Mutating a minibinder against a PemK/MazF family toxin

The target is a bacterial type II toxin-antitoxin system toxin of the PemK/MazF family.

Target sequence: MAERGDVLRVKRRLGFGSERSGERVVVIQADPLNSALPTTLVVPLDTDPNAAPPSLAVRVSAAEAGAEEDHVAVPTQLQVTLLDRLAAGRVGRLRAGTLARLDEKLRLVLDL

Starting minibinder: MSGMAYLTYNILGFLEGAKDEDDYLEAALSFAFYIGAARRLEAKGKDVSEELKQLEEAHREAERKLEEARRARS

In silico complex, binder last:
Amino acid sequence: MAERGDVLRVKRRLGFGSERSGERVVVIQADPLNSALPTTLVVPLDTDPNAAPPSLAVRVSAAEAGAEEDHVAVPTQLQVTLLDRLAAGRVGRLRAGTLARLDEKLRLVLDL
Amino acid sequence: MSGMAYLTYNILGFLEGAKDEDDYLEAALSFAFYIGAARRLEAKGKDVSEELKQLEEAHREAERKLEEARRARS
């Protein structure tokens, strides 16, 4: 069951090709909705530090991403995804501080 | 460029990459999410009329494509 702050790999997501198995997203939808809906809200992670504008990028450590490389979260590519398109098994999880920084960038891009 | 304008600009490209029923469903749901976000800003007095126009057009297109894909499967 996906929880807010979990890092999972996607089978296929709009915004990058289906051939990119293992590409990572972070879940940002509230936990009660993750268990109630067939969909969730995700923000993609990218190993290219320039994937997001510097003012909107959020650093995610290799450890948090469950990976060998640091990532950046790209909040401008927030999207709805089907839970069936997320690979089984969480591979990482954002620390509370990292998730808080992502929340601030999401508020900025959504003007909340 | 406002955050909503930048976000709208990025998400509209999802239709260009969409190929199957699930892609169109994800696109339609994502556009609906951003329409809701833009409507909240409009209610606060923000001028998001261009963003709403673009998102609503994209949403109708995604729904049309989704329906076409579902009919082709049945």

The structures and outcomes described here are computed predictions, and none has been verified by measurement.

Q: Does I11->L + E26->K give the binder stronger predicted binding than the starting design?

A: No, predicted binding is far weaker, with no reliable pose. Binder I11 only grazes the target, but E26 hydrogen-bonds to target T81 and the L82 backbone and forms a salt bridge with R85. A lysine facing that arginine is the likelier problem, though the mutations are not tested separately.

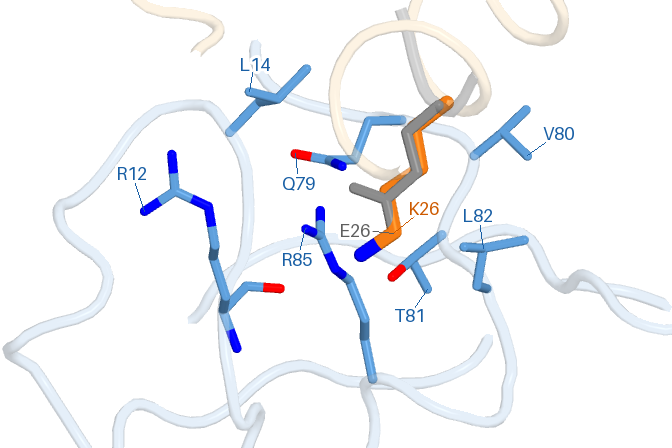
E26->K laid onto the starting pose near target T81, L82 and R85, with the old side chain gray, the new one orange and target residues blue. The close-ups each come from a single predicted structure, whose polar contacts are dashed; the text follows the consensus of the predictions, so the two can differ.

Q: Is predicted binding increased, decreased or unchanged by D22->E?

A: Essentially unchanged. Binder D22 rests against target L82 and R85. The longer glutamate forms a salt bridge with R85 but also approaches the like-charged target D84, and the effects may cancel. The starting design remains the running best.

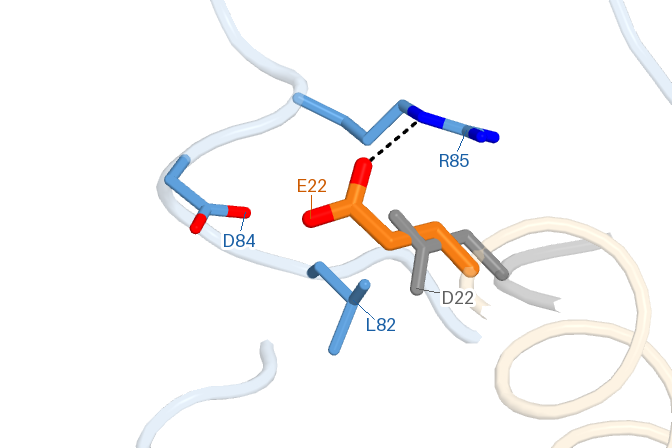
D22->E with target L82, D84 and R85.

Q: What is the likely consequence of L25->Y for target engagement?

A: Probably weaker engagement. Leucine and tyrosine both sit against target L82, so the contacts do not explain the drop.

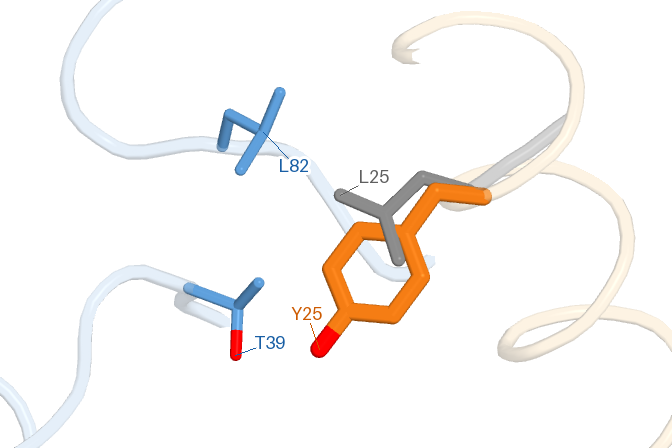
L25->Y with target T39 and L82.

Q: What does D23->Q do to the binder's modelled binding?

A: It becomes weaker. Binder D23 forms salt bridges with target R12 and R85. Neutral glutamine trades these for a hydrogen bond to the target's R13 backbone, apparently a poor exchange in such a positive patch.

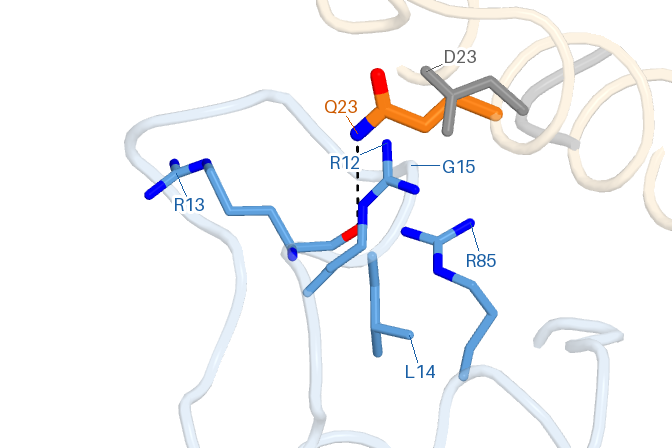
D23->Q with target R12, R13 and R85.

Q: Does S30->Y + Y34->F bring about stronger predicted binding than the running best?

A: No, predicted binding falls sharply, and no dependable pose emerges. Binder S30 and Y34 hydrogen-bond to the backbone of target V80 and L78, respectively. Tyrosine may be too large for the serine's place, while phenylalanine lacks Y34's hydroxyl. Either could be responsible.

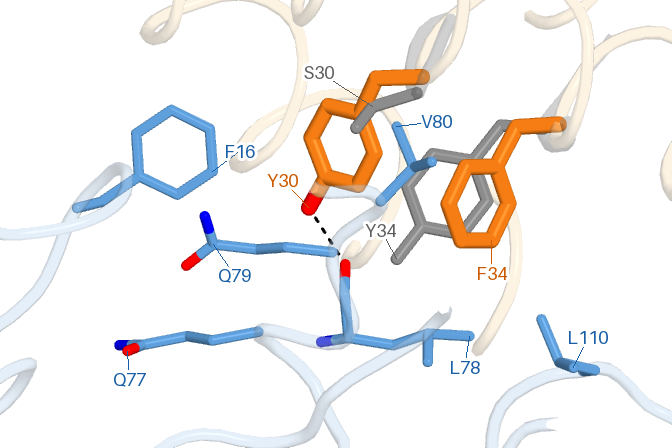
S30->Y + Y34->F with target L78, Q79 and V80.

Q: Does L7->K leave predicted binding increased, decreased or unchanged?

A: Greatly decreased, with no convincing placement on the target. Binder L7, in the first helix, lies against target T76. Lysine puts a charge at this contact, which is probably costly to shield from water.

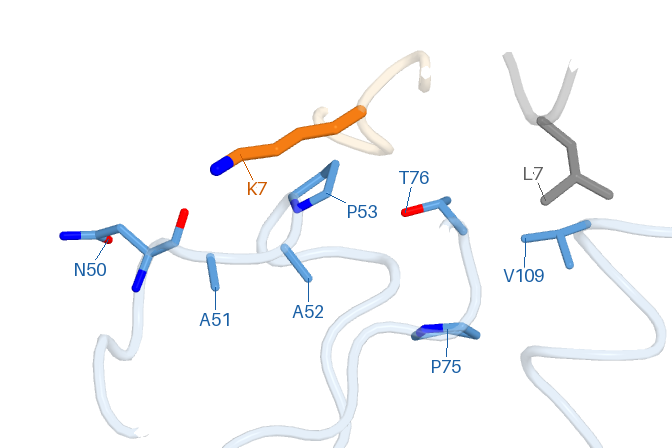
L7->K laid onto the starting pose near target P75, T76 and V109.

Q: How is Y6->R expected to affect target engagement?

A: Engagement is probably much weaker. Binder Y6 covers target P53, L56 and T76, whereas arginine keeps only P53. A broad aromatic ring seems to suit this largely nonpolar surface better than a flexible, charged chain.

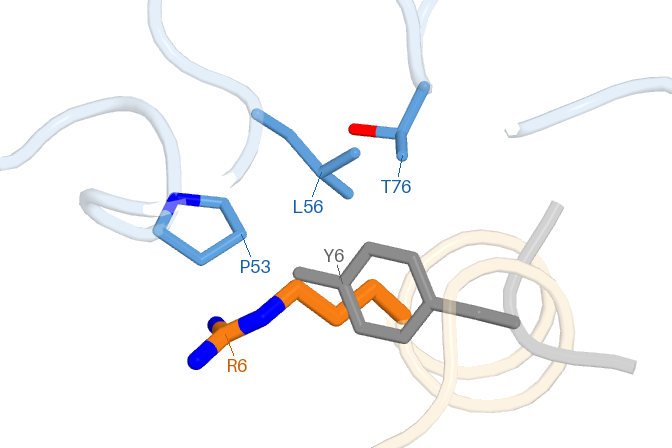
Y6->R with target P53, L56 and T76.

Q: What consequence does F14->N + A27->V have for predicted binding?

A: It becomes stronger, and this design is the new running best. Binder F14 leans on target Q79, whereas asparagine touches target L14 and hydrogen-bonds to its backbone. Binder A27 has no steady contact, and valine just brushes target L14. Elsewhere, binder N10 gains a hydrogen bond to the target's T76 backbone, and binder K19 pairs with target E19. This design alone cannot divide the credit.

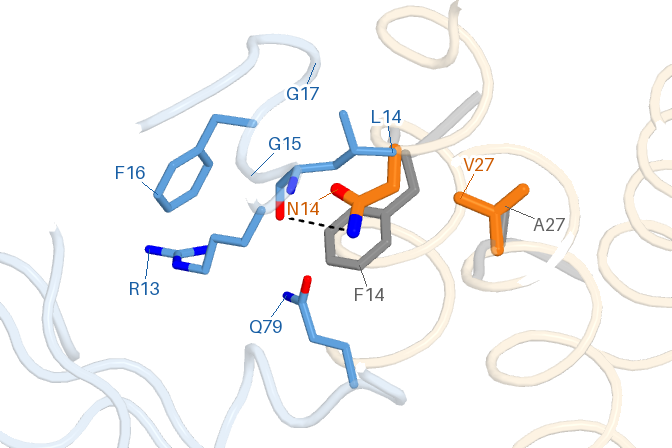
F14->N + A27->V with target L14, G15 and Q79.

Q: Does N14->F, with V27 kept, strengthen predicted binding over the running best?

A: No, it weakens. Phenylalanine touches target G15, F16 and Q79 but cannot make asparagine's hydrogen bond to the L14 backbone. The new contacts of binder N10 and K19 vanish too, as does a salt bridge from binder D20 to target R85. This reversal shows that N14 contributes to the predicted gain, and it stays.

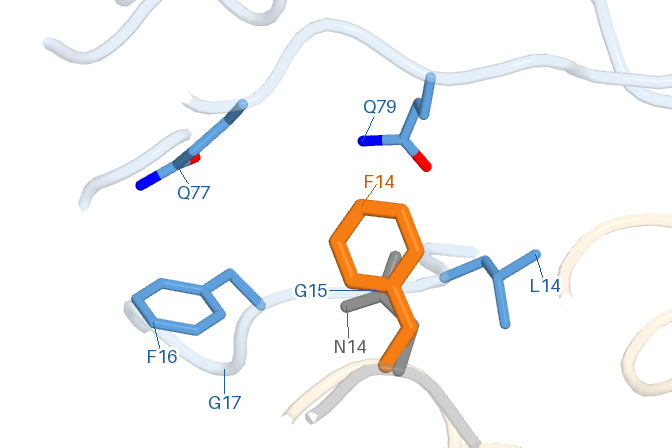
N14->F with target L14, G15, F16 and Q79.

Q: Is modelled binding increased, decreased or unchanged by L7->M?

A: Increased, and M7 joins the running best. Binder L7 now contacts target T76 and V109; methionine keeps these and reaches L110. Binder R40 also gains a hydrogen bond to the target's D111 backbone. Like lysine, methionine is long and flexible, but it is uncharged, which probably suits these nonpolar neighbors.

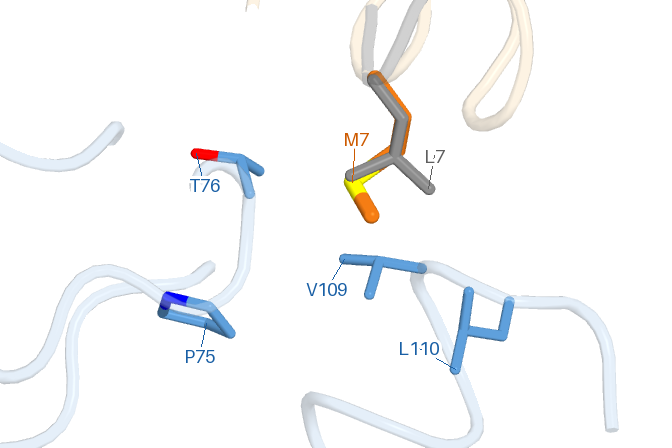
L7->M with target T76, V109 and L110.

Q: What is the predicted consequence of Y34->D for target engagement?

A: Probably far weaker engagement, with no trustworthy pose. Aspartate is presumably too short to reproduce the hydrogen bond from binder Y34 to the target's L78 backbone, and it brings a charge near target leucines.

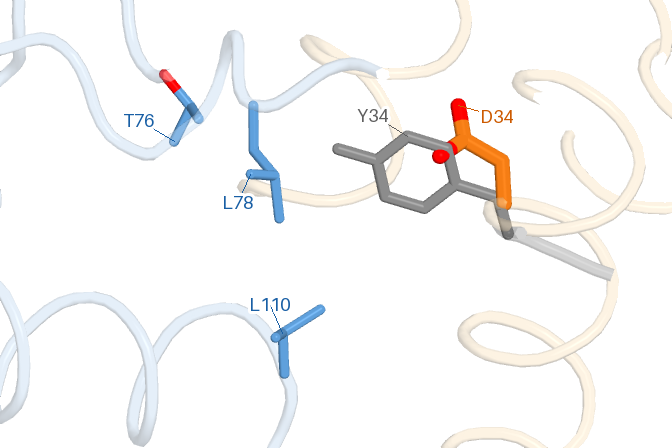
Y34->D with target T76, L78 and L110.

Q: What does N14->D + D22->N do to predicted binding?

A: It becomes much weaker. Like the asparagine it replaces, binder D14 touches target L14, and it adds hydrogen bonds to Q79 and the backbone of G15 and F16. Binder position 22 stays against target L82. However, hydrogen bonds from binder G17 to target R12 and from binder R40 to target D111 disappear.

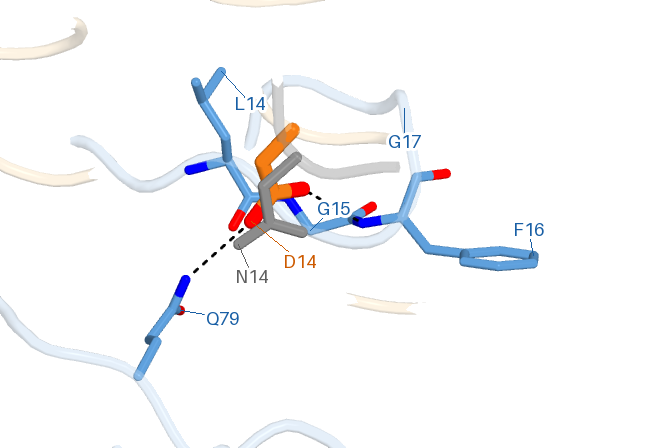
N14->D with target L14, G15, F16 and Q79.

Q: Does D22->N alone give stronger predicted binding than the running best?

A: No, it roughly matches the running best, which keeps D22. Either side chain touches target L82, so the charge looks dispensable. That points to N14->D as the main cause of the previous loss, perhaps because its hydrogen bonds cannot repay the cost of burying a charge.

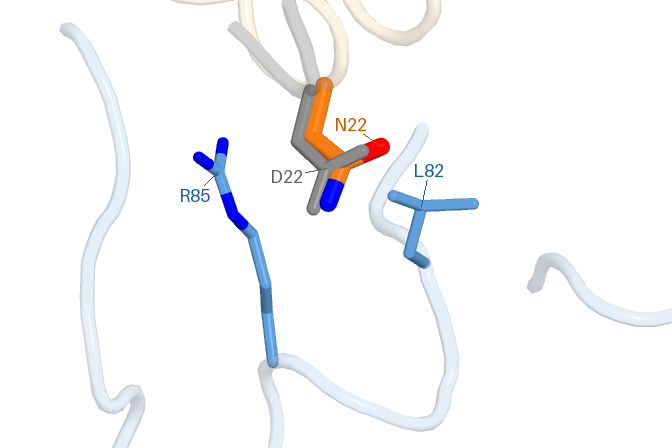
D22->N with target L82 and R85.

Q: Does N14->I + E26->D leave predicted binding increased, decreased or unchanged?

A: Greatly decreased. Binder position 14 shifts from target L14 to G15 and loses its polar side chain. The shorter D26 keeps the glutamate's hydrogen bonds and its salt bridge with target R85, but no longer packs against L82. Binder D20 also loses its pairing with R85. Neither mutation can be singled out.

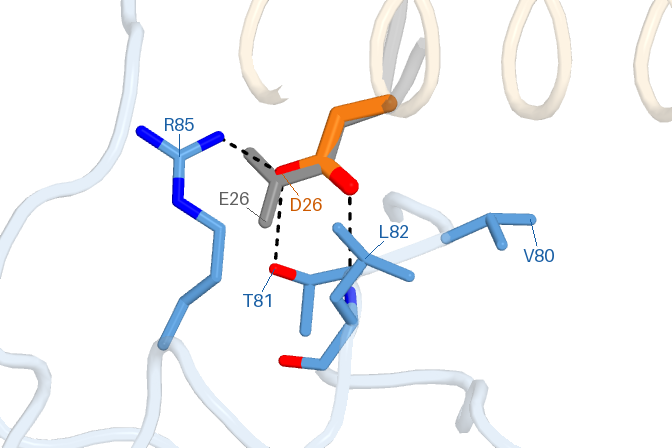
E26->D with target T81, L82 and R85.

Q: How is G3->P likely to affect target engagement?

A: Engagement is probably stronger, and P3 enters the running best. Binder G3 hardly reaches target V109, while the proline ring settles against it. Proline is often tolerated at the start of a helix and may stiffen this one. Binder Y34 also gains packing with target L78, although binder N10 loses its hydrogen bond to target T76.

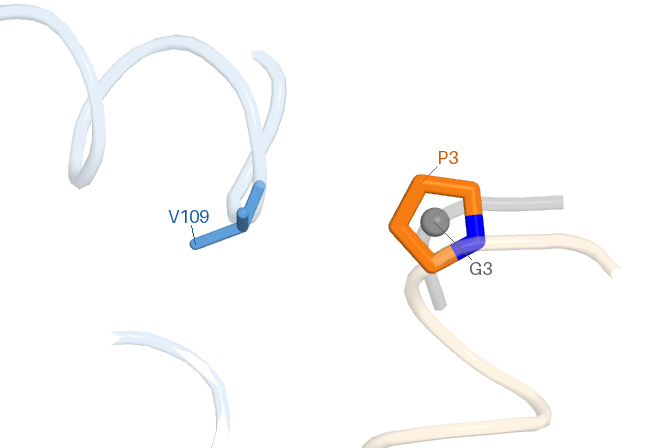
G3->P with target V109.

Q: What consequence does S30->W have for modelled binding?

A: It becomes far weaker, and no credible pose remains. Binder S30 sits close enough to hydrogen-bond with the target's V80 backbone. Tryptophan probably cannot fit there, consistent with the earlier design carrying Y30.

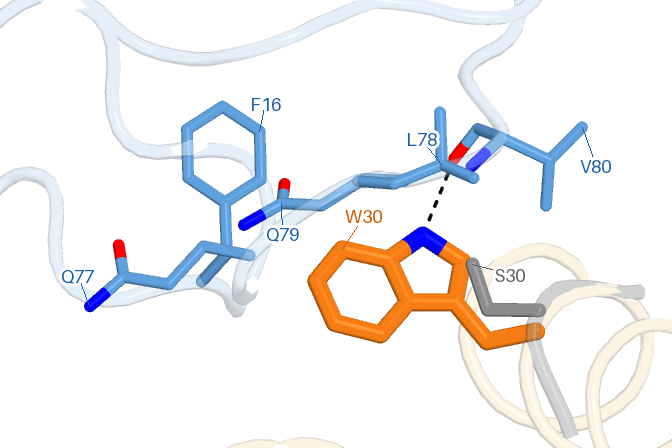
S30->W with target L78, Q79 and V80.

Q: Does A37->V bring about stronger predicted binding than the running best?

A: No, it stays about level, so A37 remains. Valine turns the binder's faint contact with target L110 into real packing, but binder Y34 stops packing against target L78, possibly offsetting the gain.

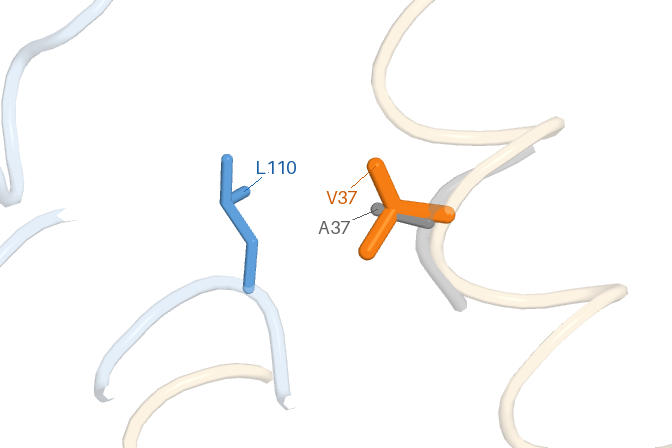
A37->V with target L110.

The best design overall carries G3->P + L7->M + F14->N + A27->V. It has a confidently modelled interface and far stronger predicted binding than the start.

Final minibinder: MSPMAYMTYNILGNLEGAKDEDDYLEVALSFAFYIGAARRLEAKGKDVSEELKQLEEAHREAERKLEEARRARS

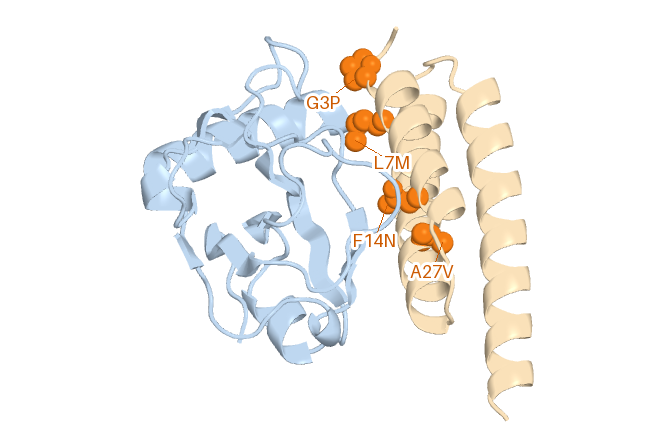
The final complex, with the target pale blue, the binder pale orange and the side chains that differ from the start as orange spheres.

The predictions favor a binder whose second helix follows target residues L78 to L82, with a small S30 and a long Y34 hydrogen-bonding to their backbone. Binder L25, L29 and F33 supply nonpolar packing alongside. Acidic D23 and E26, supported by D20, answer the target's arginines, with R85 at the center, while binder K44 pairs with target D111.

On the binder's first helix, they favor aromatic Y6 against target P53 and T76, and nonpolar P3 and M7 against V109. Position 14 does best with a neutral, polar asparagine, which finishes beside target L14 and G15, hydrogen-bonded to Q79.

Binder positions 22 and 37 tolerate the conservative changes tried. The predictions argue against positive charge at 6, 7 and probably 26, phenylalanine or aspartate at 14, losing the acid at 23, tyrosine at 25, bulk at 30 and aspartate at 34.